# Antibody Fv edits against a DUF2949 domain-containing protein

The binder covers a largely helical surface of a DUF2949 domain-containing protein from Acaryochloridaceae, where exposed methionine, tryptophan and phenylalanine side chains lie among glutamines and histidines.

Target: MSSSLQQKFINFLQNDLAISTAELNVALRRQDPSLGQLHMVLWQHGLISLNQLNSAFEWLEREASNPLEVQVA

Starting design: VH: QVQLVESGGGVVQPGRSLRLSCAASGFTFSSYQMHWVRQAPGKGLEWVALIQLNGREQYYADSVKGRFTISRDNSKNTVYLQVNTLRAEDTALYYCARMGLGFEEGPVIGFAYWGQGTLVTVSS VL: QSVLTQPPSVSAAPGQMVTISCSGSSSTSVFWFASWYQHLPGTAPKLLIYDENGRHSGIPDRFSGSKSGTSVTLGITGLQTGDEADYYCGTFGYRTTLLVFGGGTKLTVL

Predicted starting complex, target first:
């Protein structure tokens, strides 16, 4: 996953899901370089709901399919 | 050493109920989601339910929704599955499982830890 | 049946290689955090592969995982008679279902 896509995902988590920097740091301290694990770690720690987790999966599905533009999955 | 030990299975008639238990040890139980997975005789694995670490969210497979209730008691390191209105198709070996995903172990997204299962047989 | 499709059985001789496929029911299906399990009857399932291609602790490198578009694949090289078991794929976050397993594949080592 590109560094641009990684930053977009972090922005999505913080802006759309309202994840604080402190909460995000919990995931980042335990996260390998793979971008796709941040939302799972947040969910495991009870910091996001299942609805928010599903929103993150949907966001990643759209962005991973076409990082140059948003596509409807 | 992570250990999960299920109990509460047995032979029951259709329409009856059982309460399955899973006693956990070797990890900080209150920090982990817990899952139930079952396997009917001659069939594959089927995920059944999960409960969040603080017990506030529960999710169920469509096949058991409305009939099964997952719960936990963090003071006893135990997760429960109340299985109501049992049907013949609920006959299965019921496993308690935990993902490897956790603060203490890093993000292994997959069921790294399983019990040996408790058998529920629904027959008349 | 399961929304994840696996061949019902595969077989090969000791020392050979097999692959076991796992595919979604739709061409637009996306696997998230695919995992593979070995299941010997009378024992608990054993995690082999997580996150499509990560080997779990203690799993020999003759077990491998890969992902291609709408499917994931378990590869087993240098087959041993002790590999005879049922194998399941699983995925997390597949559509509206939180976790889904494939129907399983019986591996016979002849």
């Amino acid at each position: 996953m590109s560094s641009s896509l990684q930053q977009k995902f972090i922005n999505f988590l913080q802006n759309d899901l309202a994840i604080s920097t402190a909460e995000l740091n919990v995931a980042l301290r335990r996260q390998d370089p793979s971008l796709g694990q941040l939302h799972m770690v947040l969910w495991q720690h009870g910091l996001i709901s299942l609805n928010q987790l599903n929103s993150a999966f949907e966001w990643l599905e759209r962005e991973a399919s076409n990082p140059l533009e948003v596509q409807v999955a | 050493q992570v250990q999960l030990v299920e109990s509460g299975g047995g032979v029951v008639q259709p329409g009856r109920s059982l309460r399955l238990s899973c006693a956990a040890s070797g990890f900080t139980f209150s920090s982990y989601q817990m899952h139930w997975v079952r396997q009917a005789p001659g069939k594959g694995l089927e995920w059944v339910a999960l409960i969040q670490l603080n017990g506030r969210e529960q999710y169920y497979a469509d096949s058991v929704k409305g009939r099964f209730t997952i719960s936990r008691d963090n003071s006893k390191n135990t997760v429960y599955l109340q299985v109501n209105t049992l049907r013949a198709e609920d006959t299965a070996l019921y496993y308690c499982a935990r993902m490897g995903l956790g603060f203490e172990e890093g993000p292994v997204i997959g069921f790294a830890y399983w019990g040996q299962g408790t058998l529920v047989t629904v027959s008349s | 049946q399961s929304v994840l499709t696996q061949p019902p059985s595969v077989s090969a001789a000791p020392g050979q290689m097999v692959t076991i496929s796992c595919s979604g029911s739709s061409s637009t299906s996306v696997f998230w955090f695919a995992s593979w399990y070995q299941h010997l009857p009378g024992t608990a399932p054993k995690l082999l592969i997580y996150d499509e291609n990560g080997r779990h602790s203690g799993i020999p490198d003759r077990f491998s995982g890969s992902k291609s578009g709408t499917s994931v694949t378990l590869g087993i090289t240098g087959l041993q008679t002790g590999d005879e078991a049922d194998y399941y794929c699983g995925t997390f976050g597949y559509r509206t279902t939180l976790l889904v397993f494939g129907g399983g594949t019986k591996l016979t080592v002849l």

All structures are computed, and each change in binding reflects a model's assessment of the variant's interface, not a measurement. H: and L: mark the binder's heavy and light chains, each numbered sequentially, and unprefixed residues are the target's. Each variant is made from and compared with the working design, the best so far.

## Histidine in place of H:Tyr32, proline in place of H:Phe103

H:Tyr32 has no stable target contact, while H:Phe103 in CDR-H3 rests against Arg30 and His45. The change seems to do nothing to predicted binding and is dropped. Histidine also makes no lasting contact and proline only grazes Arg30, suggesting that the phenyl ring contributes little in this pose.

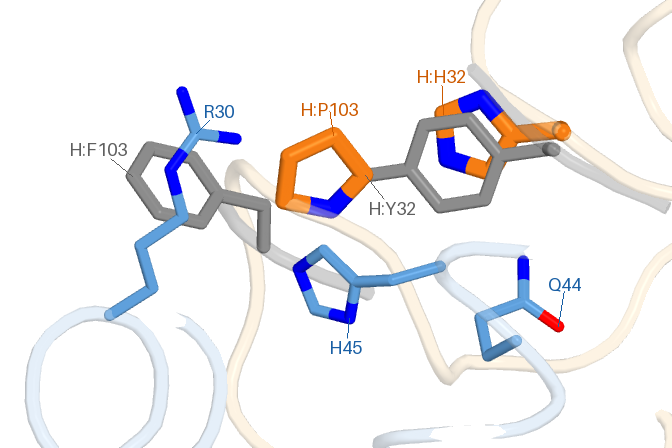
Proline in place of H:Phe103 and histidine in place of H:Tyr32 near Arg30, Gln44 and His45, with old side chains gray, new ones orange and target residues blue. Throughout, dashed lines are the polar contacts of just the one model drawn; the text follows the consensus of the predictions, so the two can differ.

## Tryptophan in place of L:Leu99

L:Leu99 in CDR-L3 does not reliably reach the target. Predicted binding moves upward, and this variant becomes the working design. The larger indole reaches Met40, plausibly adding nonpolar burial, and L:Tyr94 settles against Asn54.

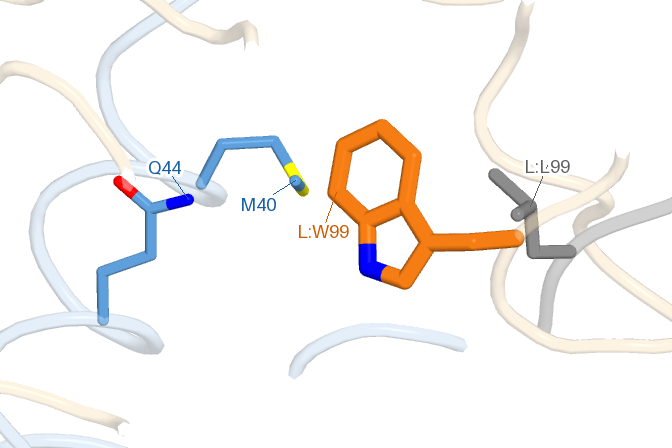
Tryptophan in place of L:Leu99, with Met40 and Gln44.

## Leucine in place of H:Phe103, tyrosine in place of L:Phe92

H:Phe103 now only brushes Arg30 and Gln31, whereas L:Phe92 contacts Met40, Trp43, Leu53 and Phe57. In short, predicted binding is likely unchanged, and neither edit is kept. Leucine meets Arg30, and tyrosine retains its predecessor's contacts except Trp43, so the hydrophobic patch appears to accept either ring.

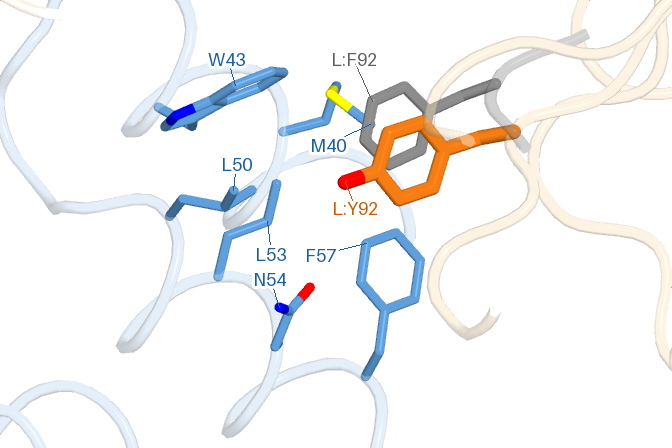
Tyrosine in place of L:Phe92, with Met40, Trp43, Leu50, Leu53, Asn54 and Phe57.

## Tyrosines in place of L:Trp32 and L:Phe33

In CDR-L1, L:Trp32 lies against Phe57, and L:Phe33 against Gly36, Gln37, Met40 and Phe57. The pair seems to help predicted binding and is carried forward. Both rings remain on Phe57, while L:Tyr32 hydrogen-bonds to Glu61 and L:Tyr33 to His39 and the Gly36 backbone. Hydroxyls probably suit this patch's polar rim, though the edits cannot be credited separately. Elsewhere, H:Tyr32 gains Gln44 and His45, and L:Trp99 leaves Met40.

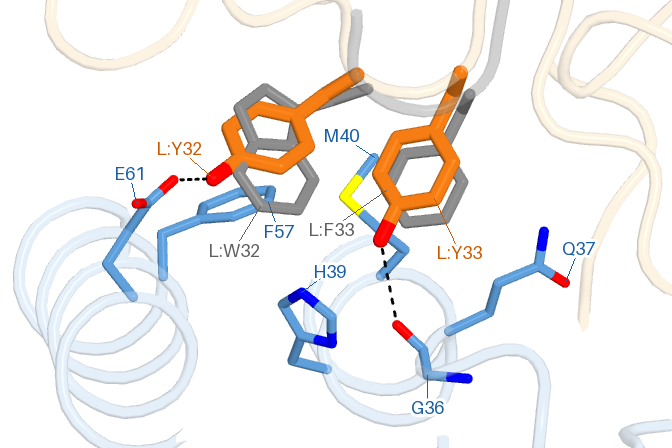
Tyrosines in place of L:Trp32 and L:Phe33, with Gly36, Gln37, His39, Met40, Phe57 and Glu61.

## Threonine in place of H:Leu50, asparagine in place of H:Leu53

In CDR-H2, H:Leu50 touches Trp43, and H:Leu53 touches His45 and Gly46. The predicted direction for binding is upward, and both edits join the working design. Threonine makes no lasting contact, but asparagine hydrogen-bonds to the His45 backbone, and H:Tyr59 gains a bond to Trp43. An amide may suit the exposed backbone at this helix end, although either edit could be responsible.

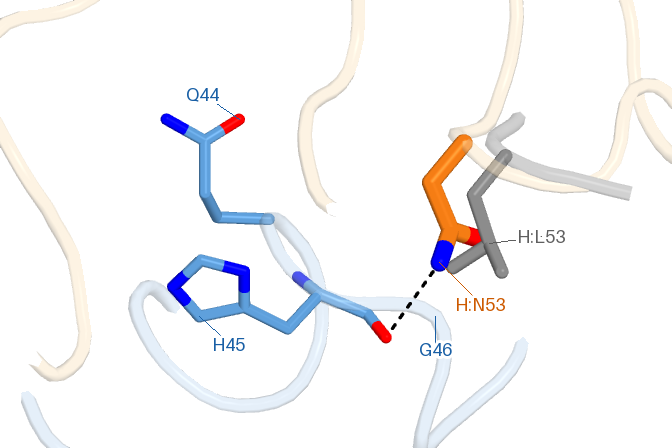
Asparagine in place of H:Leu53, with Gln44, His45 and Gly46.

## Histidine in place of H:Asn53, tyrosine in place of H:Glu57

H:Asn53 bonds to the His45 backbone, and H:Glu57 touches Ser49 and bonds to the Leu50 backbone. The short version is much worse predicted binding, so the variant is discarded. Histidine touches His45 without the hydrogen bond, tyrosine finds no stable partner, and H:Gln33 loses a backbone bond to Gln44. The rings may fit this backbone-rich site poorly.

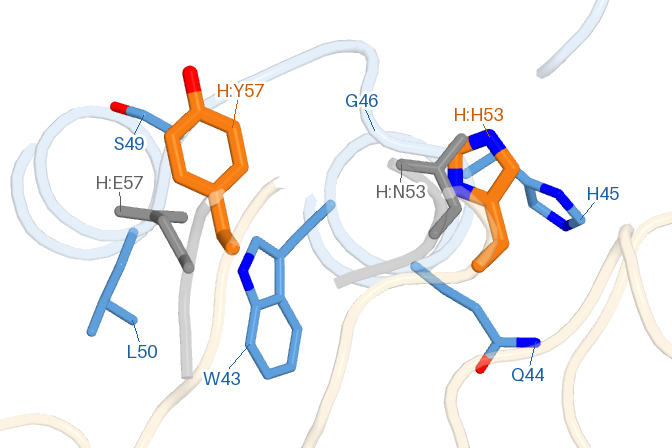
Histidine in place of H:Asn53 and tyrosine in place of H:Glu57, with Trp43, Gln44, His45, Gly46, Ser49 and Leu50.

## Aspartate in place of H:Glu57, glycine in place of L:Asp51

H:Glu57 engages Ser49 and Leu50, while L:Asp51 in CDR-L2 skims Leu35 and Gln37. The edits seem to leave predicted binding where it was and are not retained. Neither replacement holds a target contact, and the salt bridge from L:Arg95 to Glu58 disappears. These peripheral interactions appear dispensable.

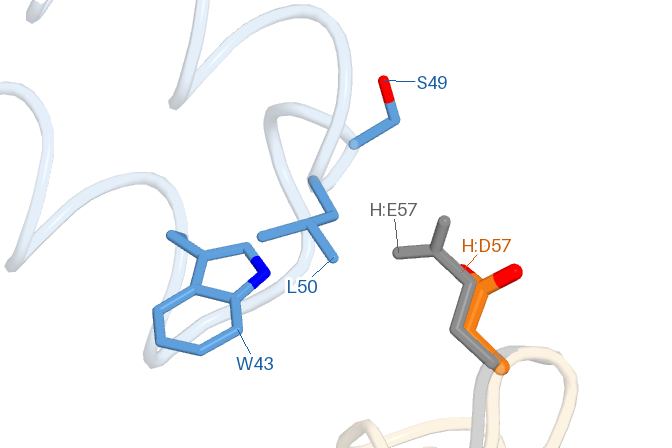
Aspartate in place of H:Glu57, with Trp43, Ser49 and Leu50.

## Aspartate in place of H:Glu105, arginine in place of H:Gly106

The H:Glu105 backbone bonds to Gln31, and H:Gly106 lightly touches Arg30 and Gln31. Predicted binding moves downward, and the pair is dropped. Aspartate only grazes Asp32 and arginine Gln31, while the backbone bonds from residues H:102 and H:105 to Gln31 vanish. CDR-H3 probably shifts as a whole.

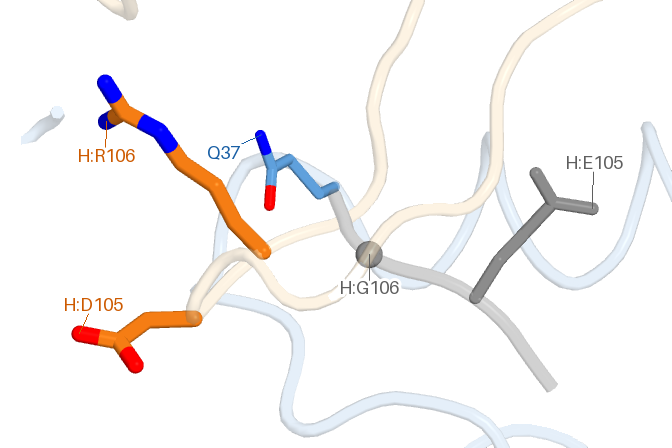
Aspartate in place of H:Glu105 and arginine in place of H:Gly106, with Gln37 and the old binder overlaid on the new pose.

## Leucine in place of H:Phe103

In the current working design, H:Phe103 nestles among Val26, Ala27, Val41, His45 and Leu47, and its backbone bonds to His45. The prediction is likely worse binding, and the edit is rejected. Leucine merely brushes Arg30, and H:Gln33 loses backbone bonds to Gln44. The earlier tolerance of replacements here probably reflects a ring that had not yet entered this pocket.

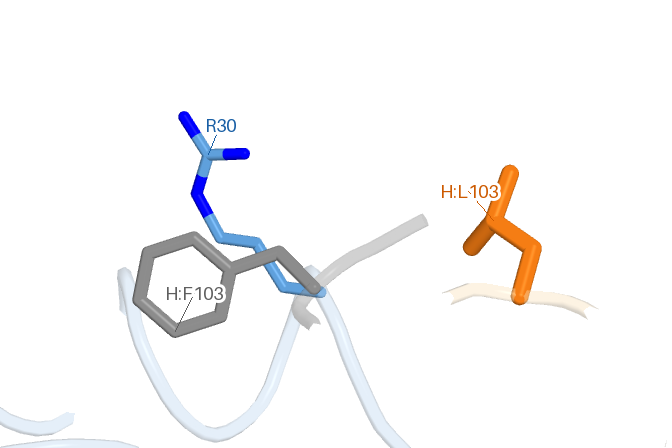
Leucine in place of H:Phe103, with Arg30 and the old binder overlaid on the new pose.

## Glycine in place of H:Glu105, phenylalanine in place of L:Tyr32

H:Glu105 holds Gln31 through its backbone, and L:Tyr32 contacts Phe57 and bonds to Glu61. The combination seems to hurt predicted binding and is set aside. Glycine loses Gln31, while phenylalanine keeps Phe57 but cannot bond to Glu61. A looser loop, the missing hydroxyl or both could account for this.

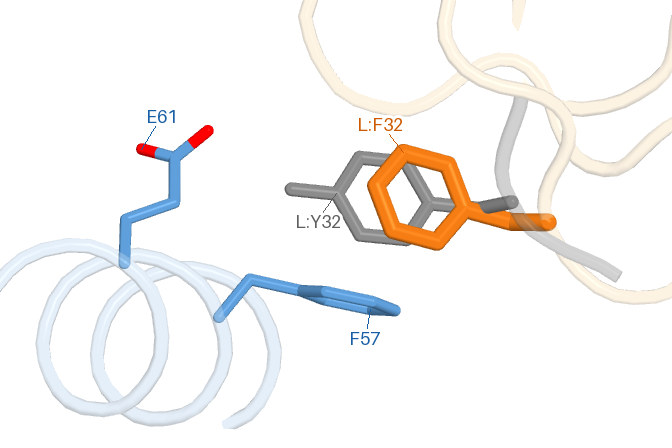
Phenylalanine in place of L:Tyr32, with Phe57 and Glu61.

## Serine in place of H:Gln33, arginine in place of L:Tyr32

H:Gln33 in CDR-H1 packs against and hydrogen-bonds with Trp43 and Gln44, while L:Tyr32 spans Phe57 and Glu61. Predicted binding heads sharply downward, and neither edit survives. Serine keeps Gln44 but loses Trp43, and H:Asn53 loses its bond to His45. Arginine touches Phe57, bonds to Asn54 and forms a salt bridge with Glu61, which apparently cannot offset the losses.

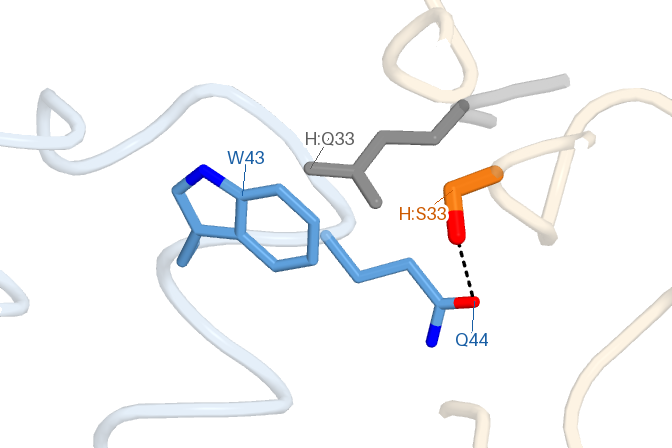
Serine in place of H:Gln33, with Trp43 and Gln44.

## Tryptophans in place of L:Tyr32 and L:Tyr33

Both tyrosines lie on Phe57 and between them bond to Gly36, His39 and Glu61. In brief, predicted binding is likely no different, and the tyrosines stay. The hydrogen bonds vanish, but L:Trp32 covers Phe57, Leu60 and Glu61, and L:Trp33 covers Gln37, His39, Met40 and Phe57. Broader packing may substitute for the hydroxyls.

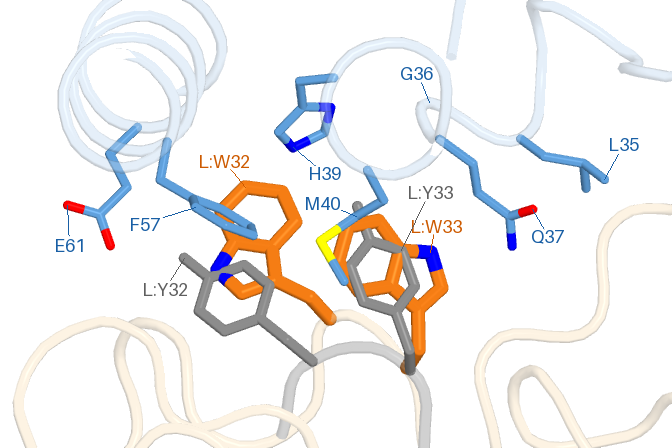
Tryptophans in place of L:Tyr32 and L:Tyr33, with Leu35, Gly36, Gln37, His39, Met40, Phe57 and Glu61.

## Arginine in place of H:Glu105

H:Glu105 meets the target through its backbone bond to Gln31. The edit seems to weaken predicted binding and is not kept. Arginine makes no stable contact, and CDR-H1 loses contacts with Gln44 and His45. Because aspartate and glycine, in their paired variants, also lose the Gln31 bond, loop conformation may matter more than charge.

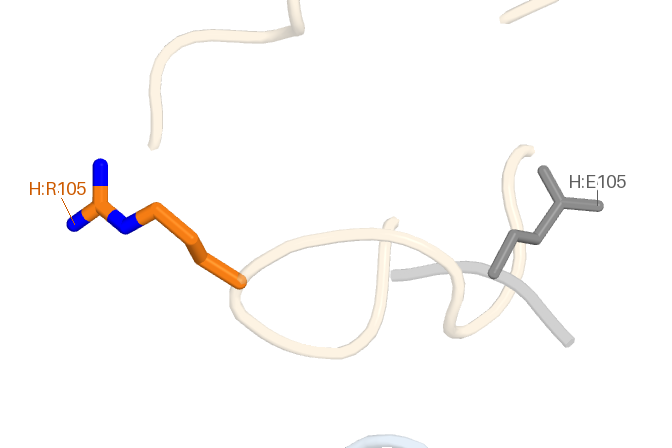
Arginine in place of H:Glu105, with the old binder overlaid on the new pose and no target residue close enough to draw.

## Proline in place of H:Gly106

H:Gly106 sits at the fringe of Arg30 and Gln31. The computed direction for binding is downward, so glycine remains. Proline only skims Gln31, while H:Gln33 and H:Leu101 lose backbone bonds to Gln44 and H:Phe103 leaves Ala27. The loop may need a conformation that glycine adopts most readily.

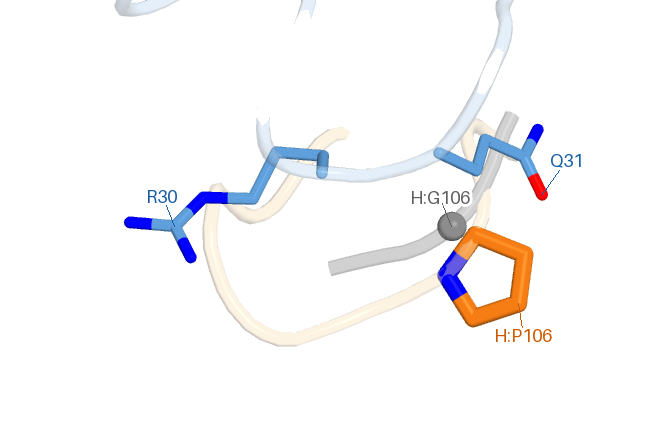
Proline in place of H:Gly106, with Arg30 and Gln31.

## Tyrosine in place of H:Gln33, phenylalanine in place of H:Gln52

Both glutamines bond to the Trp43 backbone, with H:Gln33 also holding Gln44 and H:Gln52 touching Gly46. The short version is far worse predicted binding, and the variant is discarded. The model cannot place the binder reliably, so new contacts cannot be assigned. Bulky rings might crowd a site otherwise served by slender amides.

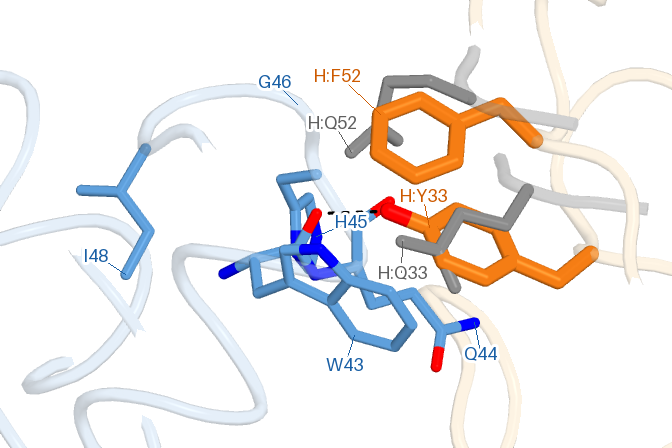
Tyrosine in place of H:Gln33 and phenylalanine in place of H:Gln52, with Trp43, Gln44, His45, Gly46 and Ile48.

## Asparagine in place of H:Phe103

H:Phe103 occupies the pocket formed by Val26, Ala27, Val41, His45 and Leu47. The change seems to hurt predicted binding greatly and is dropped. Asparagine holds no target contact, and H:Ser31 and H:Tyr32 lose His45. A small polar group probably suits this largely nonpolar pocket even less than leucine does.

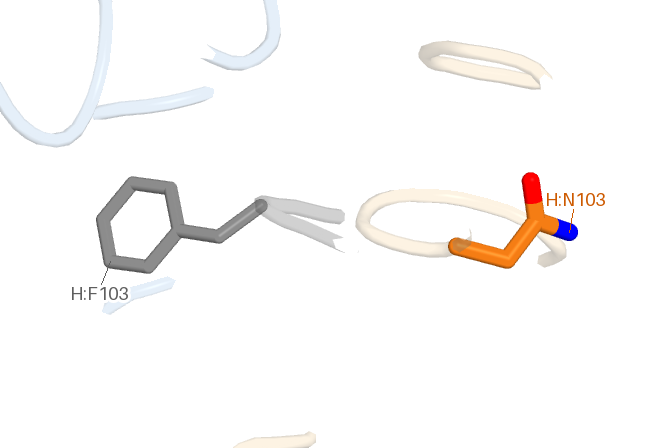
Asparagine in place of H:Phe103, with the old binder overlaid on the new pose and no target residue close enough to draw.

## Isoleucines in place of H:Glu57 and H:Leu101

H:Glu57 contacts Ser49 and Leu50, while H:Leu101 rests on Met40 and Val41 and bonds to Gln44 through its backbone. Predicted binding trends downward, and the working design stands. H:Ile57 disengages, and H:Ile101 trades Met40 for Gln31. Since aspartate shed the same H:Glu57 contacts without apparent cost, losing Met40 may matter more, though neither edit is isolated.

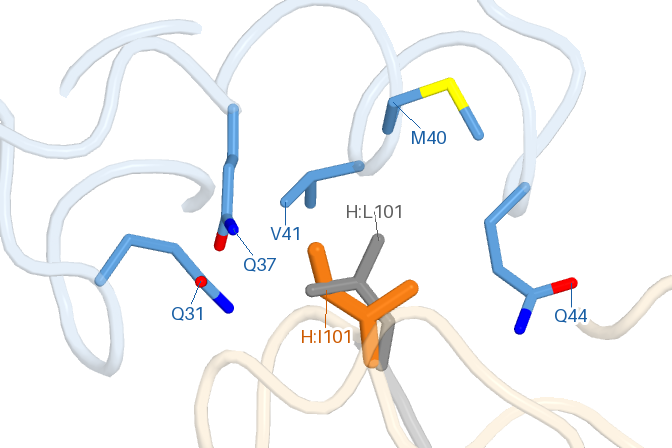
Isoleucine in place of H:Leu101, with Gln31, Gln37, Met40, Val41 and Gln44.

## Aspartate in place of L:Tyr32

L:Tyr32 lies against Phe57 and bonds to Glu61. In short, binding is expected to be far worse, and the edit is rejected. Aspartate engages neither residue, and CDR-H1 loses contacts with Gln44 and His45. A short carboxylate probably cannot cover Phe57 and may be repelled by Glu61.

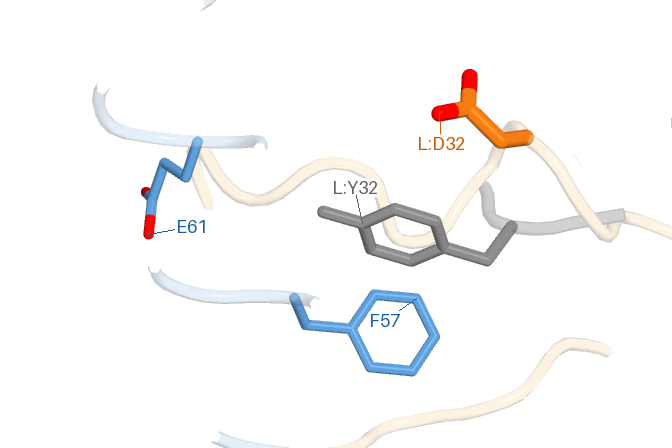
Aspartate in place of L:Tyr32, with Phe57 and Glu61.

## The final design and the target's preferences

The best design carries H:Thr50, H:Asn53, L:Tyr32, L:Tyr33 and L:Trp99. Its interface is confidently modelled, and its predicted binding is far better than at the start, although L:Trp99 no longer holds a steady target contact.

Final design: VH: QVQLVESGGGVVQPGRSLRLSCAASGFTFSSYQMHWVRQAPGKGLEWVATIQNNGREQYYADSVKGRFTISRDNSKNTVYLQVNTLRAEDTALYYCARMGLGFEEGPVIGFAYWGQGTLVTVSS VL: QSVLTQPPSVSAAPGQMVTISCSGSSSTSVFYYASWYQHLPGTAPKLLIYDENGRHSGIPDRFSGSKSGTSVTLGITGLQTGDEADYYCGTFGYRTTLWVFGGGTKLTVL

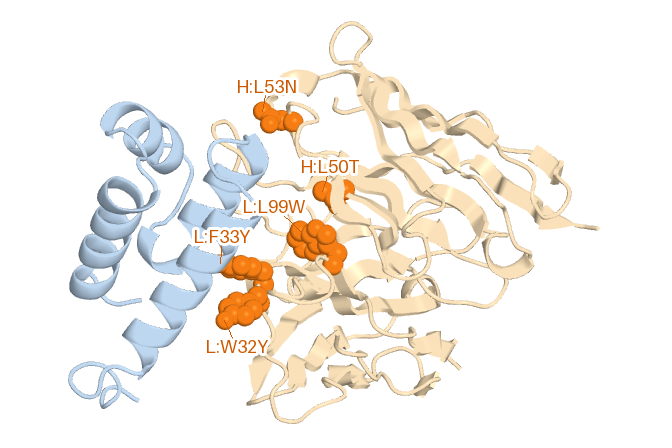
The whole final complex, with the target pale blue, the binder pale orange and side chains that differ from the start as orange spheres.

The predictions favor amides at H:33, H:52 and H:53, bonding to the target backbone from Trp43 to His45, although the evidence comes from paired edits. They favor phenylalanine at H:103 in the pocket beside Val41 and Leu47, with H:Leu101, H:Glu105 and H:Gly106 preserved around it. The Met40 and Phe57 patch is best served by aromatics, with paired tyrosines or paired tryptophans at L:32 and L:33 and a ring at L:92.

The predictions argue against bulky rings among the heavy-chain amides, smaller side chains at H:103 once its pocket is engaged, proline at H:106 and a negative charge at L:32.